# Mutating a nanobody against a PIN domain-containing protein

The target is a PIN domain-containing protein: MLIDTSVLTAMMTDEEEARCFAIRMQTATARMTTPMAAAQAAIDIAARLGLTAVEAGDAVQTFLQLMNIQLLAIPPRAAFLAVEAHDRFGEGRHSTALSLNDCMTYACARYYRQPLLSKSNQFSRTDIEVA

The starting nanobody, numbered sequentially along its chain: QVQLQESGGGLVQAGGSLRLSCTTSGFTLPIITMSWFRQAPGEEREFVGAINLVLSRTYYADSVKGRFTISRDNAKNTFYLQMNSLKTEDTAVYYCAASFVVLNDVTSPEEYDYWGQGTQVTVSS

All structures and binding changes here are computed predictions, not laboratory measurements.

## E111K

What happens when E111K reverses a charge in the nanobody's CDR3?

The mutant comes out ahead of the starting design in the prediction and becomes the reference, the best design so far, on which new mutants are built. Glu111 forms a salt bridge with target Arg19 but sits close to the negative target Asp14. Lys111 pairs with Asp14 instead and keeps the backbone hydrogen bond to Arg19, so the gain probably comes from turning repulsion into attraction. Nearby, binder Val101 gains contact with Asp14, while binder Val102 loses its backbone hydrogen bond to that residue.

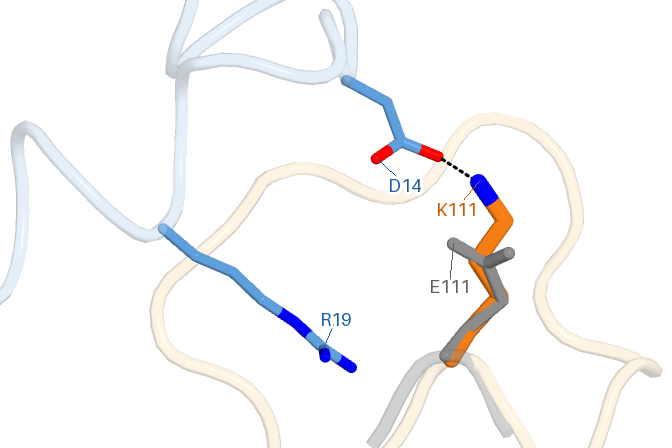
E111K, with the old side chain in gray, the new one in orange, and target Asp14 and Arg19 in blue. Throughout, dashed lines are the polar contacts of just the one model drawn; only those that persist from model to model count as bonds in the text.

## L29Q

How does L29Q, which makes a hydrophobic CDR1 residue polar, compare?

Predicted affinity is about the same, and the reference keeps Leu29. The leucine rests against target Ala22, Gln26 and Met67. Glutamine gives up the Met67 contact but lies against Gln26 and hydrogen bonds to it and to the Ala22 backbone. Elsewhere, binder Ser99 and Val101 pick up target Arg19, while Val101 leaves target Asp14 and binder Val102 loses its backbone bond to target Met11. These exchanges appear to cancel out.

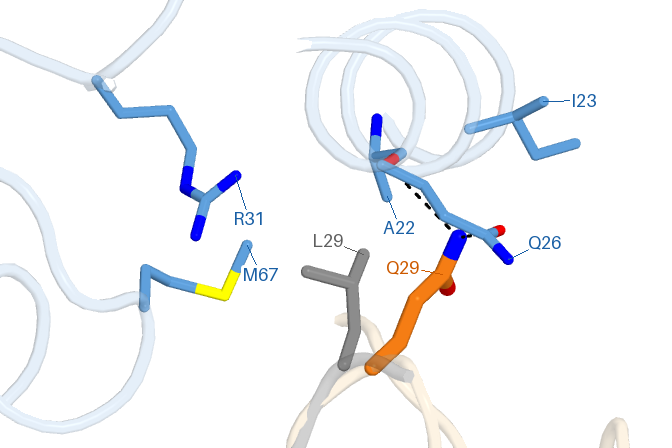
L29Q beside target Ala22, Ile23, Gln26, Arg31 and Met67.

## I32R

What does I32R do by placing a long, charged side chain in CDR1?

It brings a large predicted loss, so Ile32 stays. The isoleucine sits against Leu66 and Met67 on a target helix, whereas the arginine cannot be placed reliably. A charge probably suits this greasy surface poorly, though there is no dependable geometry to confirm it.

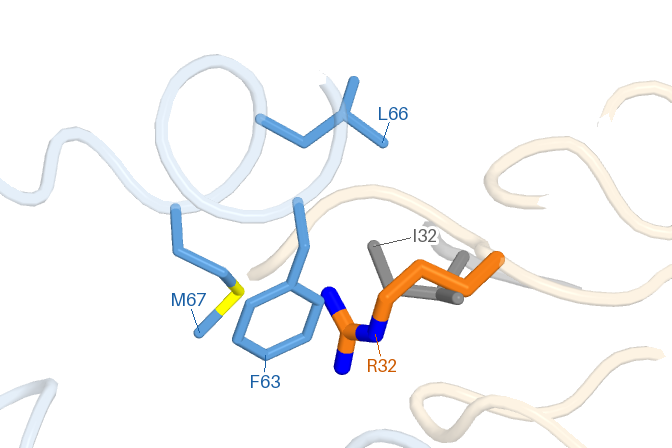
I32R with target Phe63, Leu66 and Met67.

## K111Y

What if K111Y puts an aromatic ring in place of the CDR3 lysine?

This mutation is expected to reduce affinity, and Lys111 is retained. Tyrosine preserves the backbone hydrogen bond to target Arg19 but cannot form the salt bridge with target Asp14, which also loses its contact with binder Val101. Lysine's advantage over both glutamate and tyrosine suggests that the positive charge itself is useful.

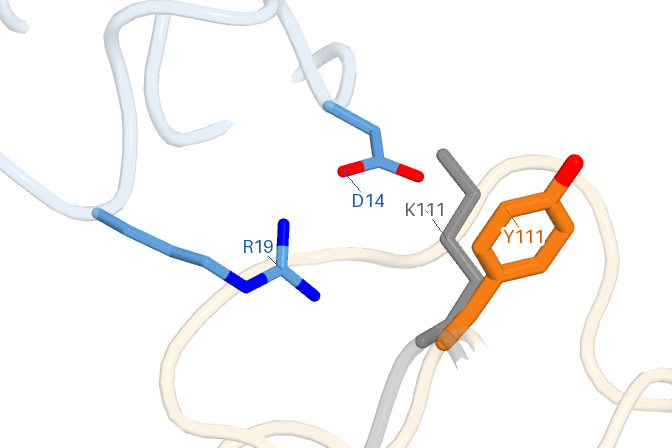
K111Y near target Asp14 and Arg19.

## F100H

How does the nanobody respond when F100H swaps one CDR3 ring for another?

The result is a predicted gain, and His100 joins Lys111 in the reference. Both phenylalanine and histidine lean on target Ala22, but histidine also hydrogen bonds to target Gln26, a helical turn away. A ring with polar atoms seems well matched to a surface where a small hydrophobic residue neighbors an amide.

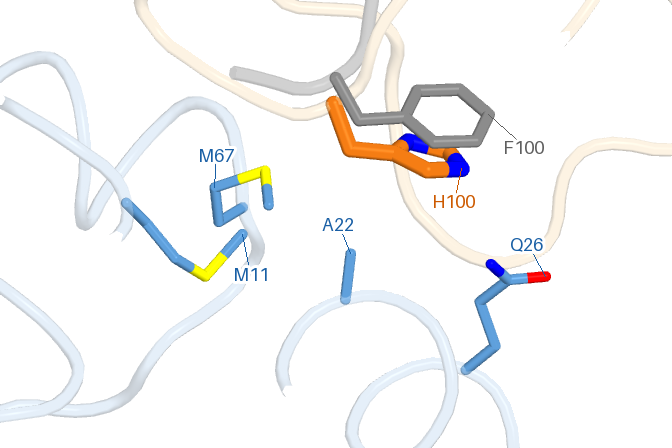
F100H among target Met11, Ala22, Gln26 and Met67.

## L29T

What is the effect of L29T, which brings a shorter side chain to CDR1?

The mutant falls far behind in the prediction and is dropped. In the current reference, Leu29 spans target Ala22, Met25, Gln26, Arg31 and Met67, of which threonine reaches only Gln26 and Met67. Binder His100 also loses its packing against Ala22, as does binder Asp113 against target Arg19. Since the longer glutamine is tolerated in an earlier reference, lost reach is a likelier cause than polarity alone.

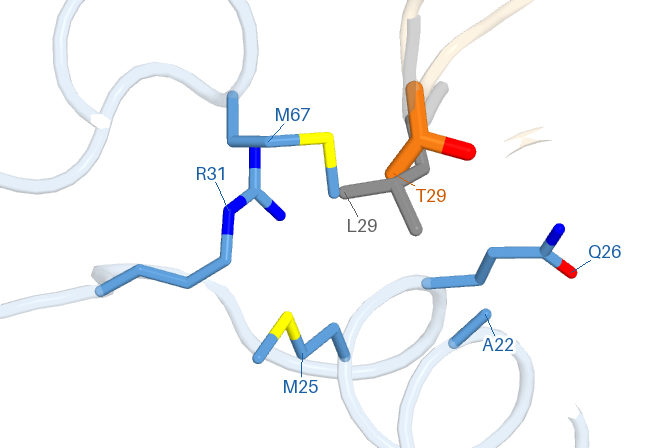
L29T with target Ala22, Met25, Gln26, Arg31 and Met67.

## H100N

Where does H100N, which trades the CDR3 ring for a small amide, leave the design?

It comes out behind in the prediction, so His100 remains. Asparagine still hydrogen bonds to target Gln26 but no longer rests on target Ala22. Phenylalanine offers the packing and asparagine the hydrogen bond, and histidine may be preferred because it supplies both.

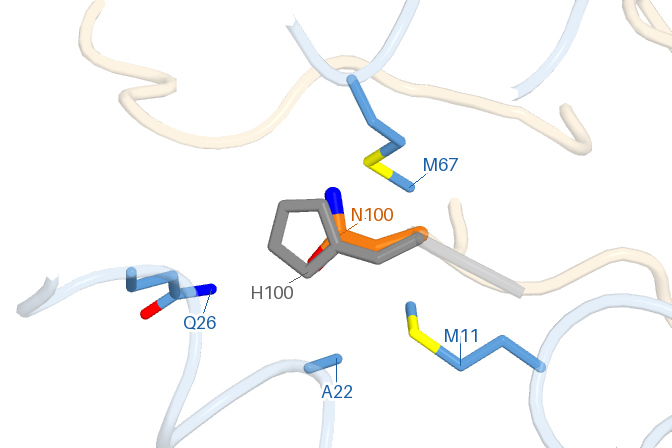
H100N alongside target Met11, Ala22, Gln26 and Met67.

## L55V

Does trimming a CDR2 side chain with L55V make a difference?

It gives a predicted loss, and the reference keeps Leu55. The leucine only grazes target Leu49, Leu51 and Ala59, and valine brushes just Leu51 and Ala59. The longer side chain may cover this hydrophobic patch better, but such faint contacts do not fully explain the result.

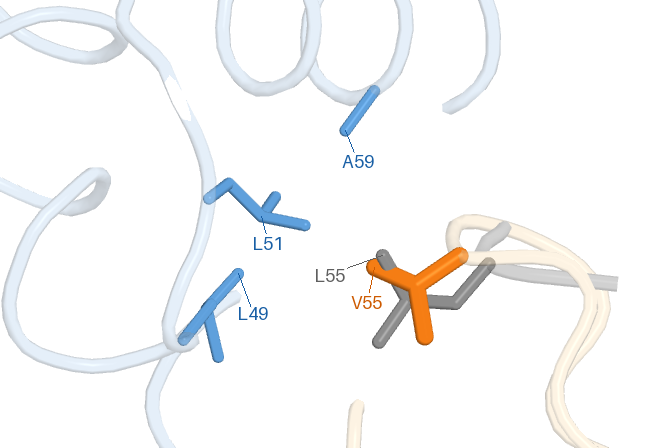
L55V near target Leu49, Leu51 and Ala59.

## N104S

What follows when N104S replaces a CDR3 amide with a hydroxyl?

Expected affinity is essentially unchanged, and Asn104 stays. Both residues lie against target Asp14 and hydrogen bond to it through their backbone. Serine adds a side-chain hydrogen bond to Asp14, which may earn little because it replaces similar bonds with water.

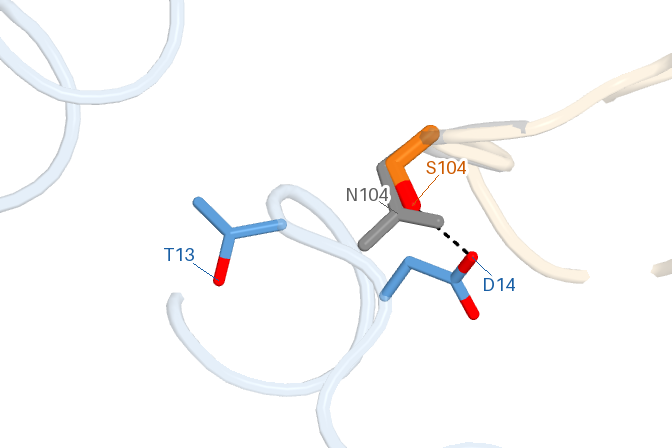
N104S beside target Thr13 and Asp14.

## N104Q

And if N104Q lengthens that CDR3 amide instead?

The mutant is about level with the reference in the prediction and is not carried forward. Glutamine keeps asparagine's contacts with target Asp14, and it also settles against target Thr13 and hydrogen bonds to its backbone. Meanwhile, binder Ile32 loses contact with target Phe63. The hold on Asp14 that asparagine, serine and glutamine share may matter more than their differences.

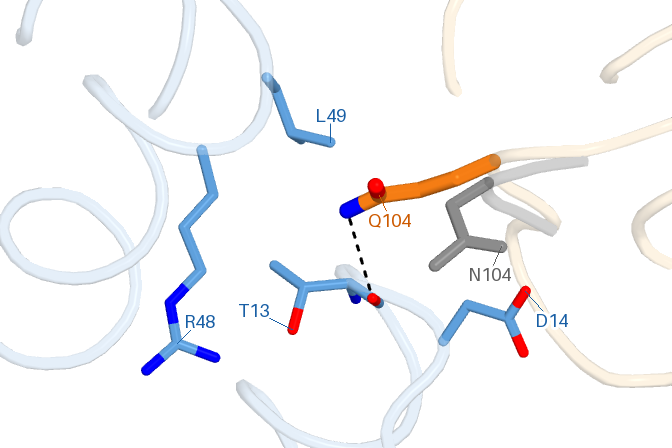
N104Q with target Thr13, Asp14, Arg48 and Leu49.

## V102Y

How does V102Y, which introduces a large aromatic residue into CDR3, fare?

Affinity is expected to drop, so Val102 is kept. Valine touches target Met12 and makes a main-chain hydrogen bond with target Met11. Tyrosine retains these, reaches target Leu49 and adds a main-chain bond with target Asp14, while binder Leu55 closes in on target Leu51. The added contacts do not explain the loss, although fitting the bulky ring could carry a cost.

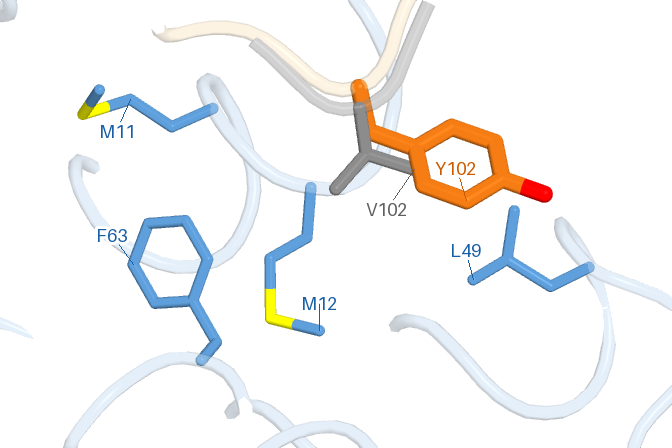
V102Y among target Met11, Met12, Leu49 and Phe63.

## P30G

What comes of exchanging a rigid CDR1 residue for a flexible one in P30G?

The mutation is expected to enhance affinity, and Gly30 enters the reference alongside His100 and Lys111. Proline lies against target Leu66 and Met67, whereas glycine forms a hydrogen bond between its own backbone and that of Leu66. The backbone of binder Thr28 also gains a bond to target Arg31, though binder Asp113 loses packing against target Arg19. Glycine has the backbone NH that proline lacks, and its flexibility plausibly lets the loop settle into these bonds.

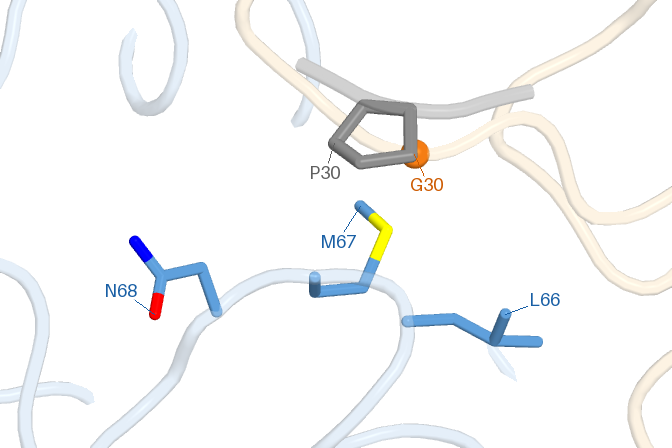
P30G next to target Leu66, Met67 and Asn68.

## V101K

What happens when V101K adds another positive charge to CDR3?

The predicted loss is large, and Val101 stays. Valine nestles among target Met11, Asp14 and Ala18, while lysine keeps only Ala18 and makes no salt bridge with Asp14. The spot seems to call for a compact hydrophobic group, despite the acidic residue beside it.

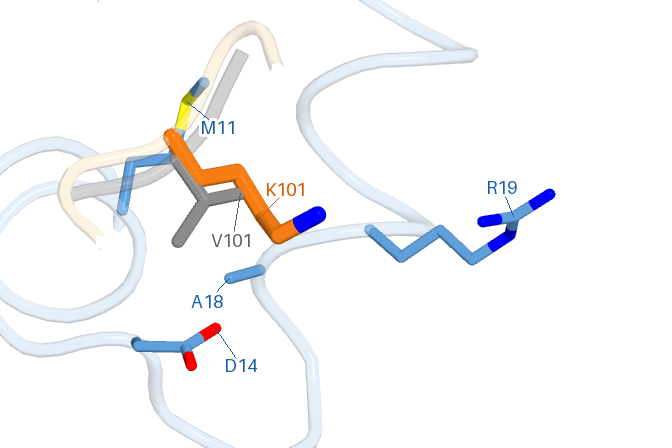
V101K with target Met11, Asp14, Ala18 and Arg19.

## T28Q

Does T28Q, which puts a longer polar side chain in CDR1, shift the result?

There is no appreciable predicted change, so the reference stands. Threonine and glutamine both hydrogen bond to target Arg31 through their backbone, a contact that probably depends little on the side chain.

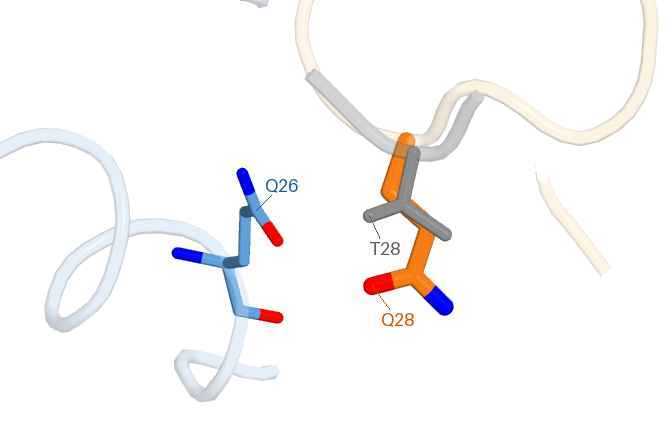
T28Q near target Gln26.

## R57L

How does R57L, a change from charged to hydrophobic in CDR2, turn out?

The prediction puts it behind the reference, which keeps Arg57. Arginine skims target Leu49, Gly50 and Leu51, whereas leucine makes no lasting contact with the target. Binder Lys111 regains a backbone hydrogen bond to target Arg19, which does not offset the change. Arginine's length or charge may help, but its contacts are too light to settle the cause.

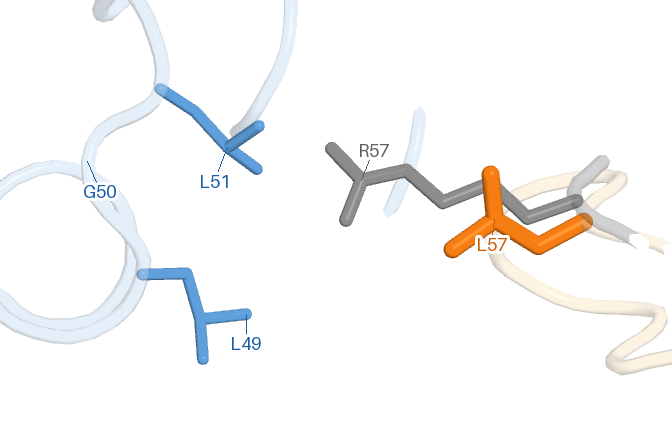
R57L beside target Leu49, Gly50 and Leu51.

## T28K

What does a positive charge in CDR1 do when T28K introduces it?

Predicted affinity holds about steady, and Thr28 remains. Lysine keeps threonine's backbone hydrogen bond to target Arg31. Binder His100 loses its hydrogen bond to target Gln26 at no evident cost, a reason not to treat that bond as essential in every design.

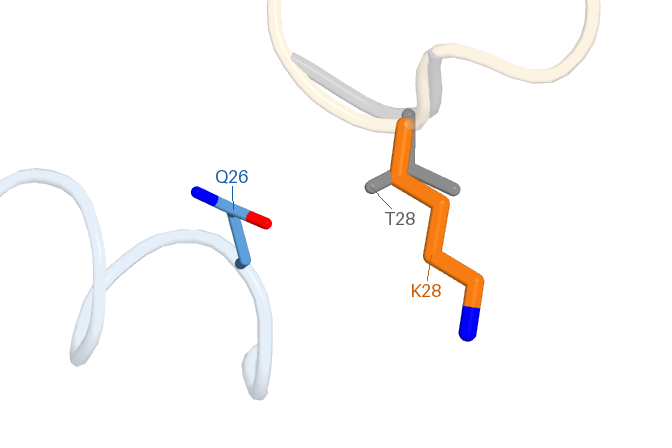
T28K with target Gln26.

## T28S

What if T28S removes a methyl group at the same CDR1 position?

The mutant roughly ties with the reference in the prediction and is not adopted. Serine, like threonine, bonds to target Arg31 through its backbone. The similar results for every residue tried here suggest that the main chain does the work.

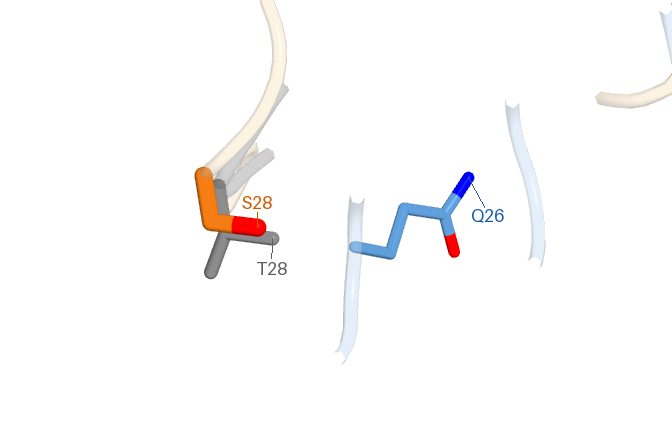
T28S next to target Gln26.

## The final design

The best design overall carries P30G, F100H and E111K. It comes out far ahead of the starting nanobody in the prediction, and its interface is modelled with confidence.

Its sequence is: QVQLQESGGGLVQAGGSLRLSCTTSGFTLGIITMSWFRQAPGEEREFVGAINLVLSRTYYADSVKGRFTISRDNAKNTFYLQMNSLKTEDTAVYYCAASHVVLNDVTSPEKYDYWGQGTQVTVSS

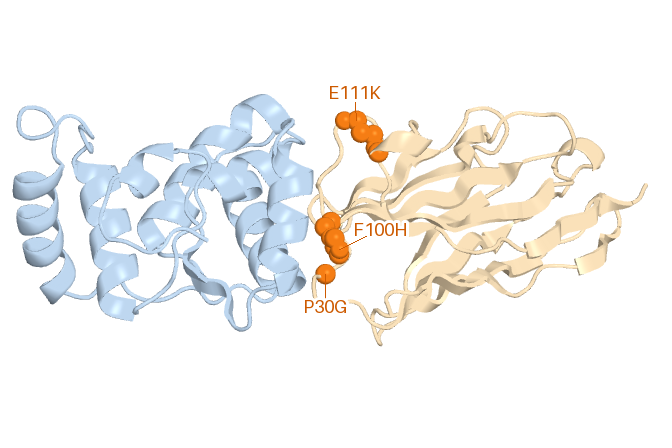
The final complex, with the target in pale blue, the nanobody in pale orange and the side chains that differ from the start as orange spheres.

## What this target wants from a binder

The predictions favor hydrophobic side chains against the target's helices. Binder Leu29 reaches from target Ala22 to Met67, binder Ile32 covers target Phe63, Leu66 and Met67, and binder Val101 fits beside target Met11 and Ala18. Position 29 seems to need length, which glutamine can also supply. Binder Val54 meets target Ala59 and Phe63, though no mutant tests it.

Around these contacts, they favor a positive charge at binder position 111 facing target Asp14, a polar ring at 100 between target Ala22 and Gln26, and glycine at 30 for a backbone bond to target Leu66. In the final model, binder Glu110 and Asp113 also engage target Arg19, and binder Tyr114 bonds to target Gln26, all untested by mutation. Binder positions 28 and 104 bond through their backbones and accept each polar substitution tried.

The largest predicted losses warn against a long, positively charged side chain at binder position 32 or 101, or a short one such as threonine at 29. The predictions also favor leaving binder Leu55 and Arg57 in place and keeping valine over tyrosine at 102, where extra contacts come with lower expected affinity.